User: How does this starting nanobody sit on its target, a histidine kinase sequence from Devosiaceae?

Target: MKPVTLPHPLYVQARGHLEQAIAVLSREPDAAPLIRLLDEAIDIAIELAHLPPSDITILRLTPSDEVRDKTGQE

Starting nanobody: QVQLVESGGGLVQAGGSLRLSCAASGSIADLNILGWYRQAPGKQRELVAVILAKRYKLYADSVEGRSTISSDNAKNTVYLQLSSLKPEDTAVYYCNAKRIIDRPDYEEEEYWGQGTQVTVSS

Predicted complex (target, then binder):
Amino acid sequence: MKPVTLPHPLYVQARGHLEQAIAVLSREPDAAPLIRLLDEAIDIAIELAHLPPSDITILRLTPSDEVRDKTGQE
Amino acid sequence: QVQLVESGGGLVQAGGSLRLSCAASGSIADLNILGWYRQAPGKQRELVAVILAKRYKLYADSVEGRSTISSDNAKNTVYLQLSSLKPEDTAVYYCNAKRIIDRPDYEEEEYWGQGTQVTVSS
Repeated sequence: MKPVTLPHPLYVQARGHLEQAIAVLSREPDAAPLIRLLDEAIDIAIELAHLPPSDITILRLTPSDEVRDKTGQE
Repeated sequence: QVQLVESGGGLVQAGGSLRLSCAASGSIADLNILGWYRQAPGKQRELVAVILAKRYKLYADSVEGRSTISSDNAKNTVYLQLSSLKPEDTAVYYCNAKRIIDRPDYEEEEYWGQGTQVTVSS
């Protein structure tokens, strides 16, 4: 018998809220940049939901190393 | 489907550095989550680092600031650079990748390498 791997429930819930935000904005042309960022957040939430629960150990989200190198002189 | 093979492990003194490589038998460009895990003797396997959305990097707190995950799609290879190594970093390091095959139902395909041993002497 193989256990079914369930997605991380907090990120499943967060995805639902993000999708609702996009639906609210969908008819507003000026919201396109915001919708694009929300779509990216949804991609991240889906992928985080696929990580094992033991990943609750503290992880830090960092931008691309290339972006940090160009702006991170401080 | 996709086979992952780690290399670059070995014996190193505390304070040293190693670069681990994970060669994939197919394209990594279609894989959604690329990562490294480790398992020390007598402990559960734990996440070390992952790349999400092909650009966001997450690190376990125990290695943050001392590790860098990266990938090279042209070589179908994932890397883990470890520096300032401590005896506590002694473990078998495993490459892992996931492809998300159904976003609504969170279905995935998961691939593991065989592992490469890292041993840090004091």

Advisor: Every structure and outcome here reflects a prediction model's view, not an experiment. Numbering runs sequentially along each chain, without an antibody scheme. The binder's CDR2 lies against target Glu40, Ile44, Glu47 and the loop around Leu61. CDR3 reaches target Arg15, Asp43, Ile46 and His50. This design is the first baseline.

User: Binder Ile33 touches target Glu47, and Leu58 touches target Leu59 and Leu61. Binder Tyr106 rests against target Pro7, Val12, Ile46, Ala49 and His50, hydrogen-bonding to Arg15. Should we expect p.Ile33Thr/p.Leu58Ile/p.Tyr106Leu to improve the binder?

Advisor: No, expect a decline, with no reliable pose. Leucine may underfill the tyrosine's largely nonpolar site.

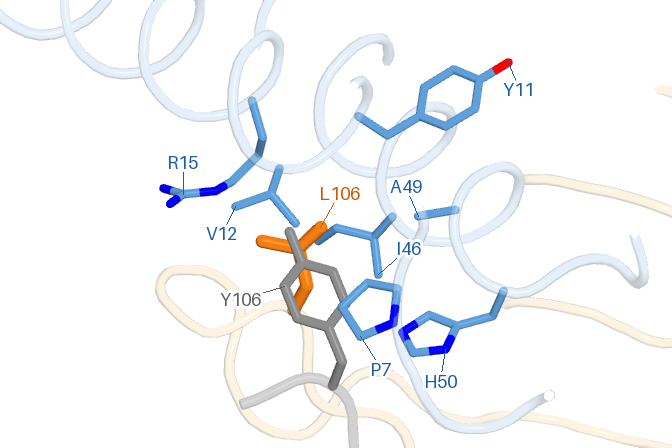
p.Tyr106Leu near target Val12, Arg15 and His50, with the old side chain gray, the new orange and target residues blue. Here and below, any dashes link polar atoms that lie close in one sampled model; the text follows the consensus of the predictions, so the two can differ.

User: Binder Val50 contacts target Leu51, and Glu107 grazes target His50. What would you expect from p.Val50Asn/p.Tyr106Leu/p.Glu107Gln?

Advisor: Likely weaker predicted binding, with placement uncertain. Losing Tyr106 is the shared suspect, though polar asparagine may also suit a leucine neighbor poorly.

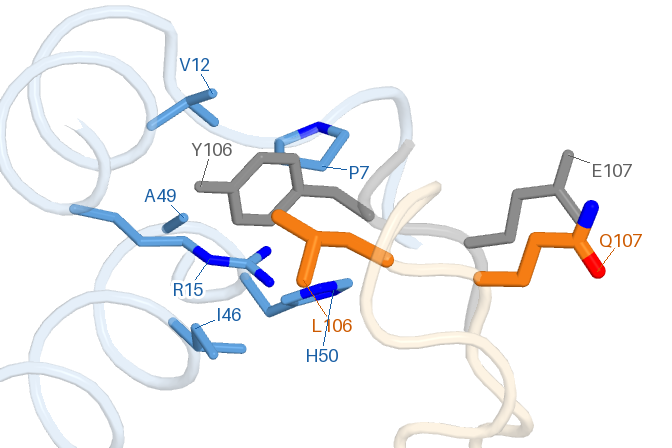
p.Tyr106Leu/p.Glu107Gln near target Arg15, Ile46 and His50.

User: Binder Glu108 hydrogen-bonds to target His50, while Glu110 has no stable partner. Is p.Glu108Val/p.Glu110Asp predicted to be less sticky?

Advisor: Yes, less sticky in the model. Without a dependable pose, the cause is unclear.

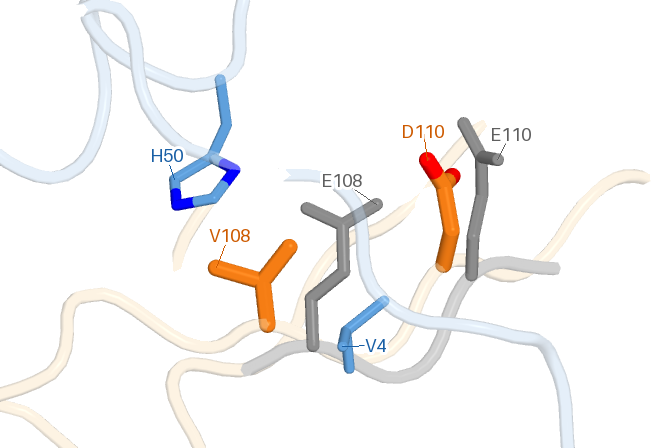
p.Glu108Val/p.Glu110Asp with target Val4 and His50.

User: Binder Tyr56 hydrogen-bonds to target Glu40 and touches Ile44 and Leu61. Binder Lys57 bonds with target Thr62 and Asp65. Does p.Tyr56Phe/p.Lys57Ile/p.Tyr106Phe weaken predicted binding?

Advisor: Yes, and the pose is unresolved. Removing both hydroxyls and a positive charge may sacrifice too much polar bonding.

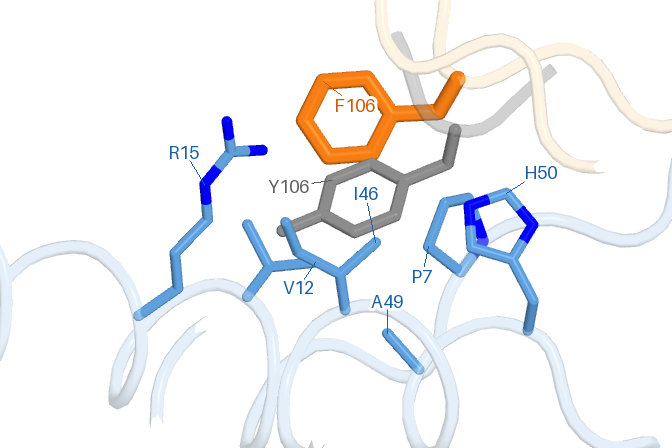
p.Tyr106Phe near target Pro7, Arg15 and His50.

User: Binder Arg55 forms a salt bridge with target Glu40. Does p.Arg55Lys/p.Glu108Tyr strengthen the modelled hold?

Advisor: No, predicted binding stays roughly level, so the baseline stands. Lysine keeps the bridge, and Tyr108 leans on target His50. The pose shifts, costing binder Lys57 and Lys98 backbone bonds to the target. Glu108's hydrogen bond seems dispensable.

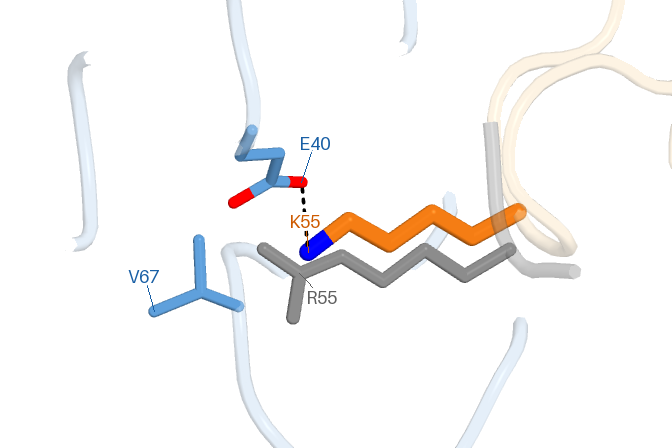
p.Arg55Lys with target Glu40 and Val67.

User: Binder Tyr59 pairs backbones with target Arg60. Binder Arg103 bridges to target Asp43, touches Ile46 and makes a backbone bond with the like-charged Arg15. How does p.Arg55Leu/p.Tyr59Pro/p.Arg103Tyr change predicted affinity?

Advisor: It probably lowers it, and no clear pose emerges. Plausibly, the target's acidic residues miss their positive partners, and proline cannot donate a backbone hydrogen bond.

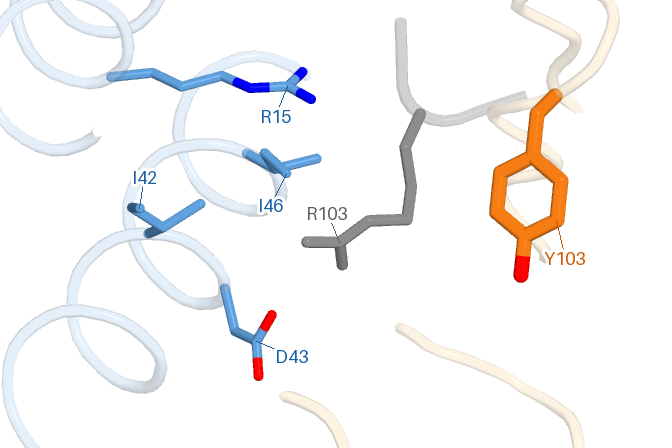
p.Arg103Tyr overlaid on the earlier pose, near target Arg15, Asp43 and Ile46.

User: Binder Pro104 only brushes target Arg15. Should we expect improvement from p.Pro104Ala/p.Glu108Pro, which also replaces a partner of target His50?

Advisor: No, expect no meaningful change, though the pose is uncertain. Neither original side chain appears essential, and the baseline stays.

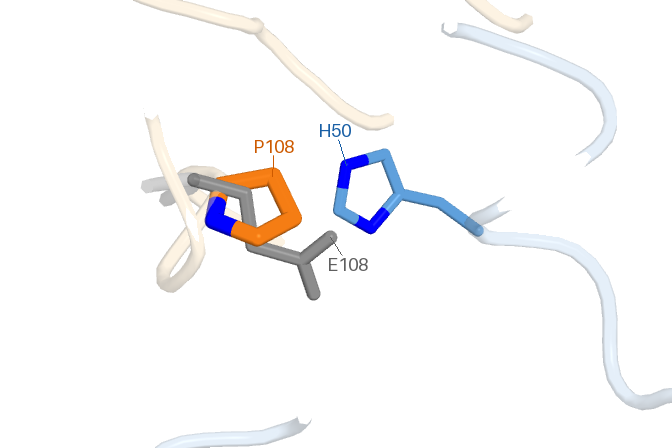
p.Glu108Pro beside target His50.

User: Binder Lys98 hydrogen-bonds to the backbone of target His50. What would you expect from p.Leu58Ile/p.Lys98Asp?

Advisor: Likely weaker predicted binding, without a trustworthy pose. Aspartate may be unwelcome near target Glu47, or isoleucine's branching may fit poorly against the target loop.

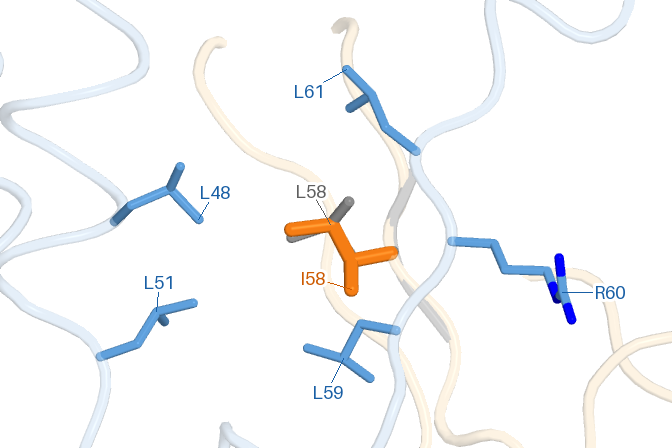
p.Leu58Ile overlaid on the earlier pose, near target Leu59, Arg60 and Leu61.

User: Binder Asn32 skims target Glu47, and Tyr56 spans target Glu40, Ile44 and Leu61. Is p.Asn32Lys/p.Tyr56Trp predicted to be less sticky?

Advisor: No, it is predicted to be stickier and becomes the baseline. Lys32 settles against target Glu47. Trp56 keeps the Glu40 bond and extends to target Thr62 and Pro63. As the pose shifts, binder Asp102 bridges to target Arg15, while binder Tyr59 loses its backbone pairing. Complementary charge and a broader ring may both help.

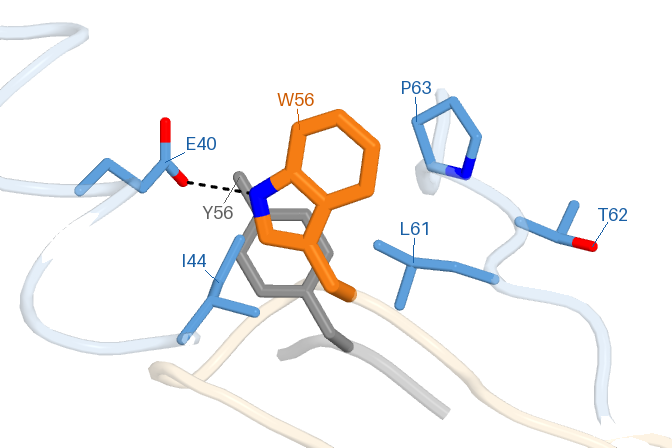
p.Tyr56Trp near target Glu40, Ile44, Leu61 and Pro63.

User: Besides that bridge, binder Asp102 touches target Ile46. Does p.Lys32Asn/p.Asp102Ser weaken predicted binding?

Advisor: Yes, and placement becomes doubtful. Both substitutions remove a charge opposite to its target neighbor's, which may explain it.

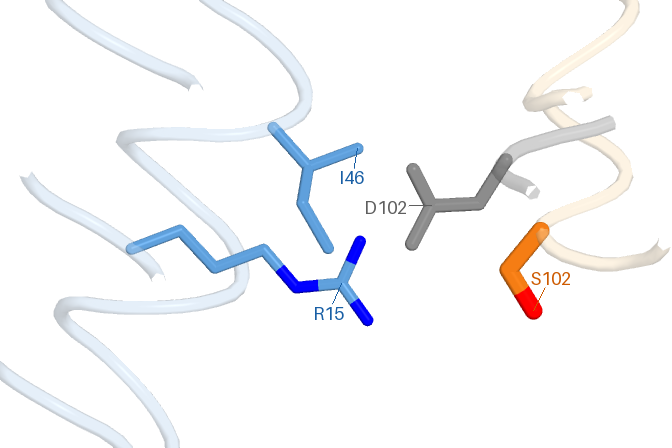
p.Asp102Ser with target Arg15 and Ile46.

User: Binder Leu58 now touches target Leu59, Arg60 and Leu61, while Pro104 has no lasting contact. Does p.Leu58Pro/p.Pro104Thr strengthen the modelled hold?

Advisor: Yes, predicted binding strengthens, making this the baseline. Pro58 retains both target leucines, and Thr104 stays free. The pose shifts, bringing binder framework residues Tyr37 and Leu47 onto target Asp55, although Trp56 loses target Glu40. Proline's rigidity might favor this seating.

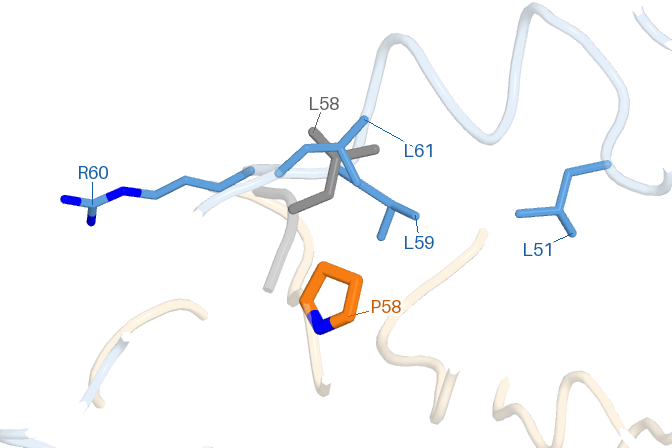
p.Leu58Pro near target Leu51, Leu59 and Leu61.

User: Binder Arg55 still bridges to target Glu40, Trp56 covers target Ile44, Leu61 and Pro63, and Lys98 bonds to target His50. How does p.Arg55Lys/p.Trp56Tyr/p.Lys98His change predicted affinity?

Advisor: It probably raises it, and this becomes the baseline. Lys55 keeps the bridge, Tyr56 restores the Glu40 hydrogen bond, and His98 only grazes target His50 and Leu51. Tyrosine may reach Glu40 better in this pose, but no substitution is isolated.

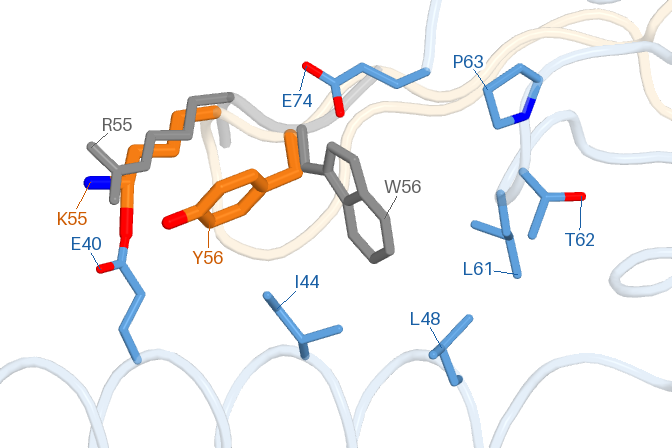
p.Trp56Tyr/p.Arg55Lys near target Glu40, Ile44 and Leu61.

User: Binder Ile33 now contacts target Glu47, His50 and Leu51, with Tyr56 against target Ile44 and Tyr106 in its usual site. Should we expect p.Ile33Ser/p.Tyr56Asn/p.Tyr106His to improve things?

Advisor: No, expect a large decline and no credible pose. Smaller, more polar side chains probably leave nonpolar target surface uncovered.

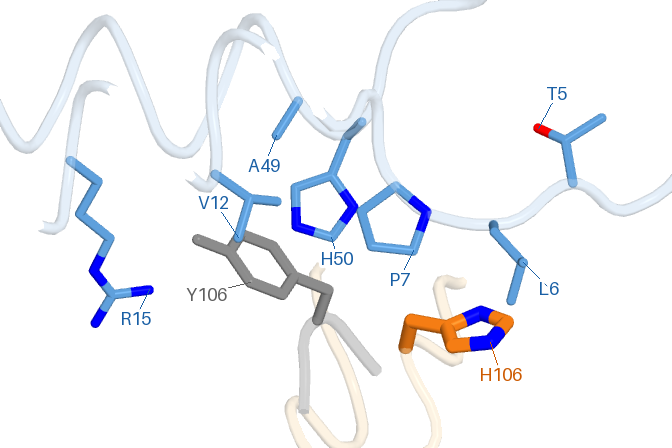
p.Tyr106His overlaid on the earlier pose, near target Pro7, Val12 and Arg15.

User: Binder Ala53's backbone bonds to target Glu47, Lys55 pairs with target Glu40, and Pro58 touches target Leu59 and Leu61. What would you expect from p.Ala53Ser/p.Lys55Arg/p.Pro58Leu?

Advisor: Much weaker predicted binding. Ser53 adds a bond to target Glu47 and Arg55 keeps the bridge, but Leu58 touches only target Leu59. The pose shifts and binder Tyr37 leaves target Asp55, suggesting that overall seating outweighs an extra hydrogen bond.

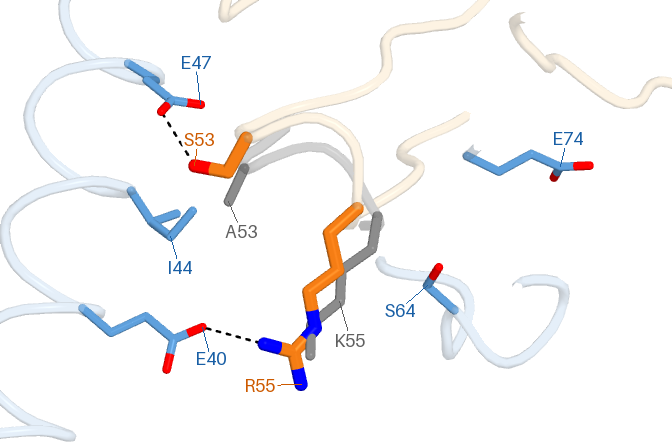
p.Lys55Arg/p.Ala53Ser near target Glu40 and Glu47, with the old binder overlaid on the new pose.

User: Binder Ala53 sits at target Glu47, and Arg103 still bridges to target Asp43. Is p.Ala53Tyr/p.Arg103Ile predicted to be less sticky?

Advisor: Yes, far less in the model, with no settled pose. Tyrosine may crowd the helix, and isoleucine cannot form the bridge.

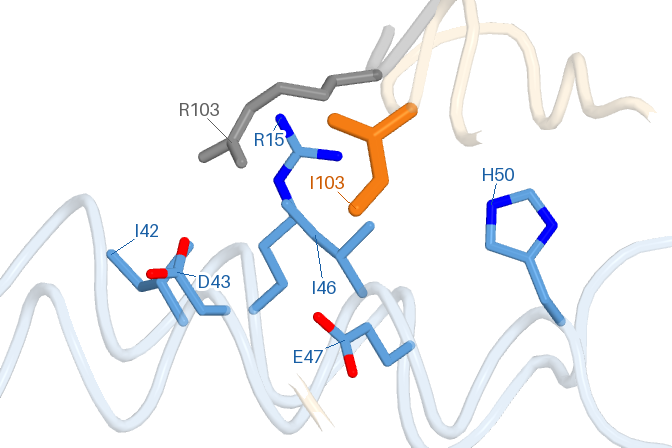
p.Arg103Ile overlaid on the earlier pose, near target Arg15, Asp43 and Ile46.

User: Binder Tyr59 again pairs backbones with target Arg60, and Tyr106 hydrogen-bonds to target Arg15. Does p.Tyr59Ile/p.Tyr106Phe weaken predicted binding?

Advisor: Yes, greatly. Phe106 keeps most packing and gains a backbone bond to target His50, but loses the Arg15 bond. Ile59 hardly reaches the target loop, and the shifted binder's Tyr37 loses target Asp55. Either substitution could be responsible.

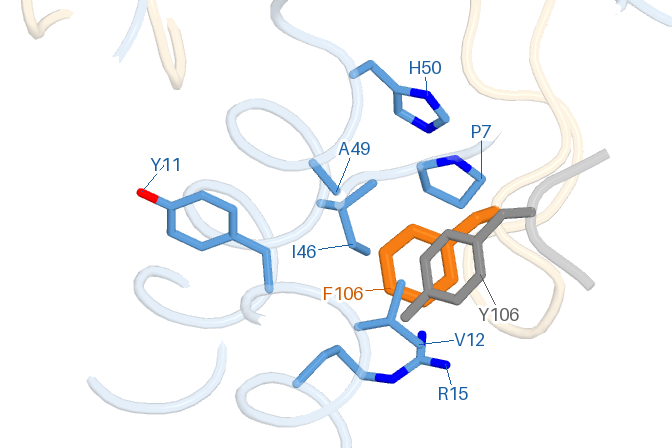
p.Tyr106Phe near target Val12, Arg15 and His50.

User: Which design is best overall, and what does this target want?

Advisor: The best carries p.Asn32Lys/p.Arg55Lys/p.Leu58Pro/p.Lys98His/p.Pro104Thr: QVQLVESGGGLVQAGGSLRLSCAASGSIADLKILGWYRQAPGKQRELVAVILAKKYKPYADSVEGRSTISSDNAKNTVYLQLSSLKPEDTAVYYCNAHRIIDRTDYEEEEYWGQGTQVTVSS

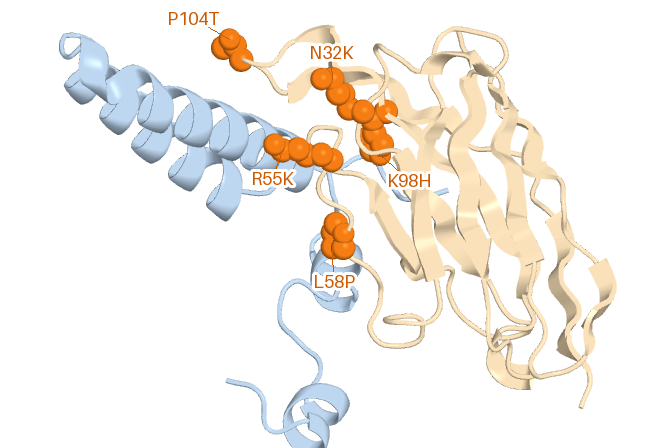
The final complex, with the target pale blue, the binder pale orange and changed side chains as orange spheres.

Advisor: It is predicted to be far better than the start, with moderate confidence in its interface. Because substitutions come in groups, individual credit remains an inference.

The predictions favor positive binder side chains at 32, 55 and 103, facing target Glu47, Glu40 and Asp43. They favor hydrogen-bonding aromatics: tyrosine or tryptophan at 56, by target Glu40 and Ile44, and Tyr106 between target Val12, Arg15 and His50. Binder Ile33 and a small Ala53 suit the helix around target Glu47. Binder Pro58 and Tyr59 hold the target loop, with Tyr37 on target Asp55. Binder positions 104 and 108 look more tolerant. The predictions disfavor shrinking those aromatics, removing their hydrogen-bonding groups or neutralizing the charges facing the acidic helix.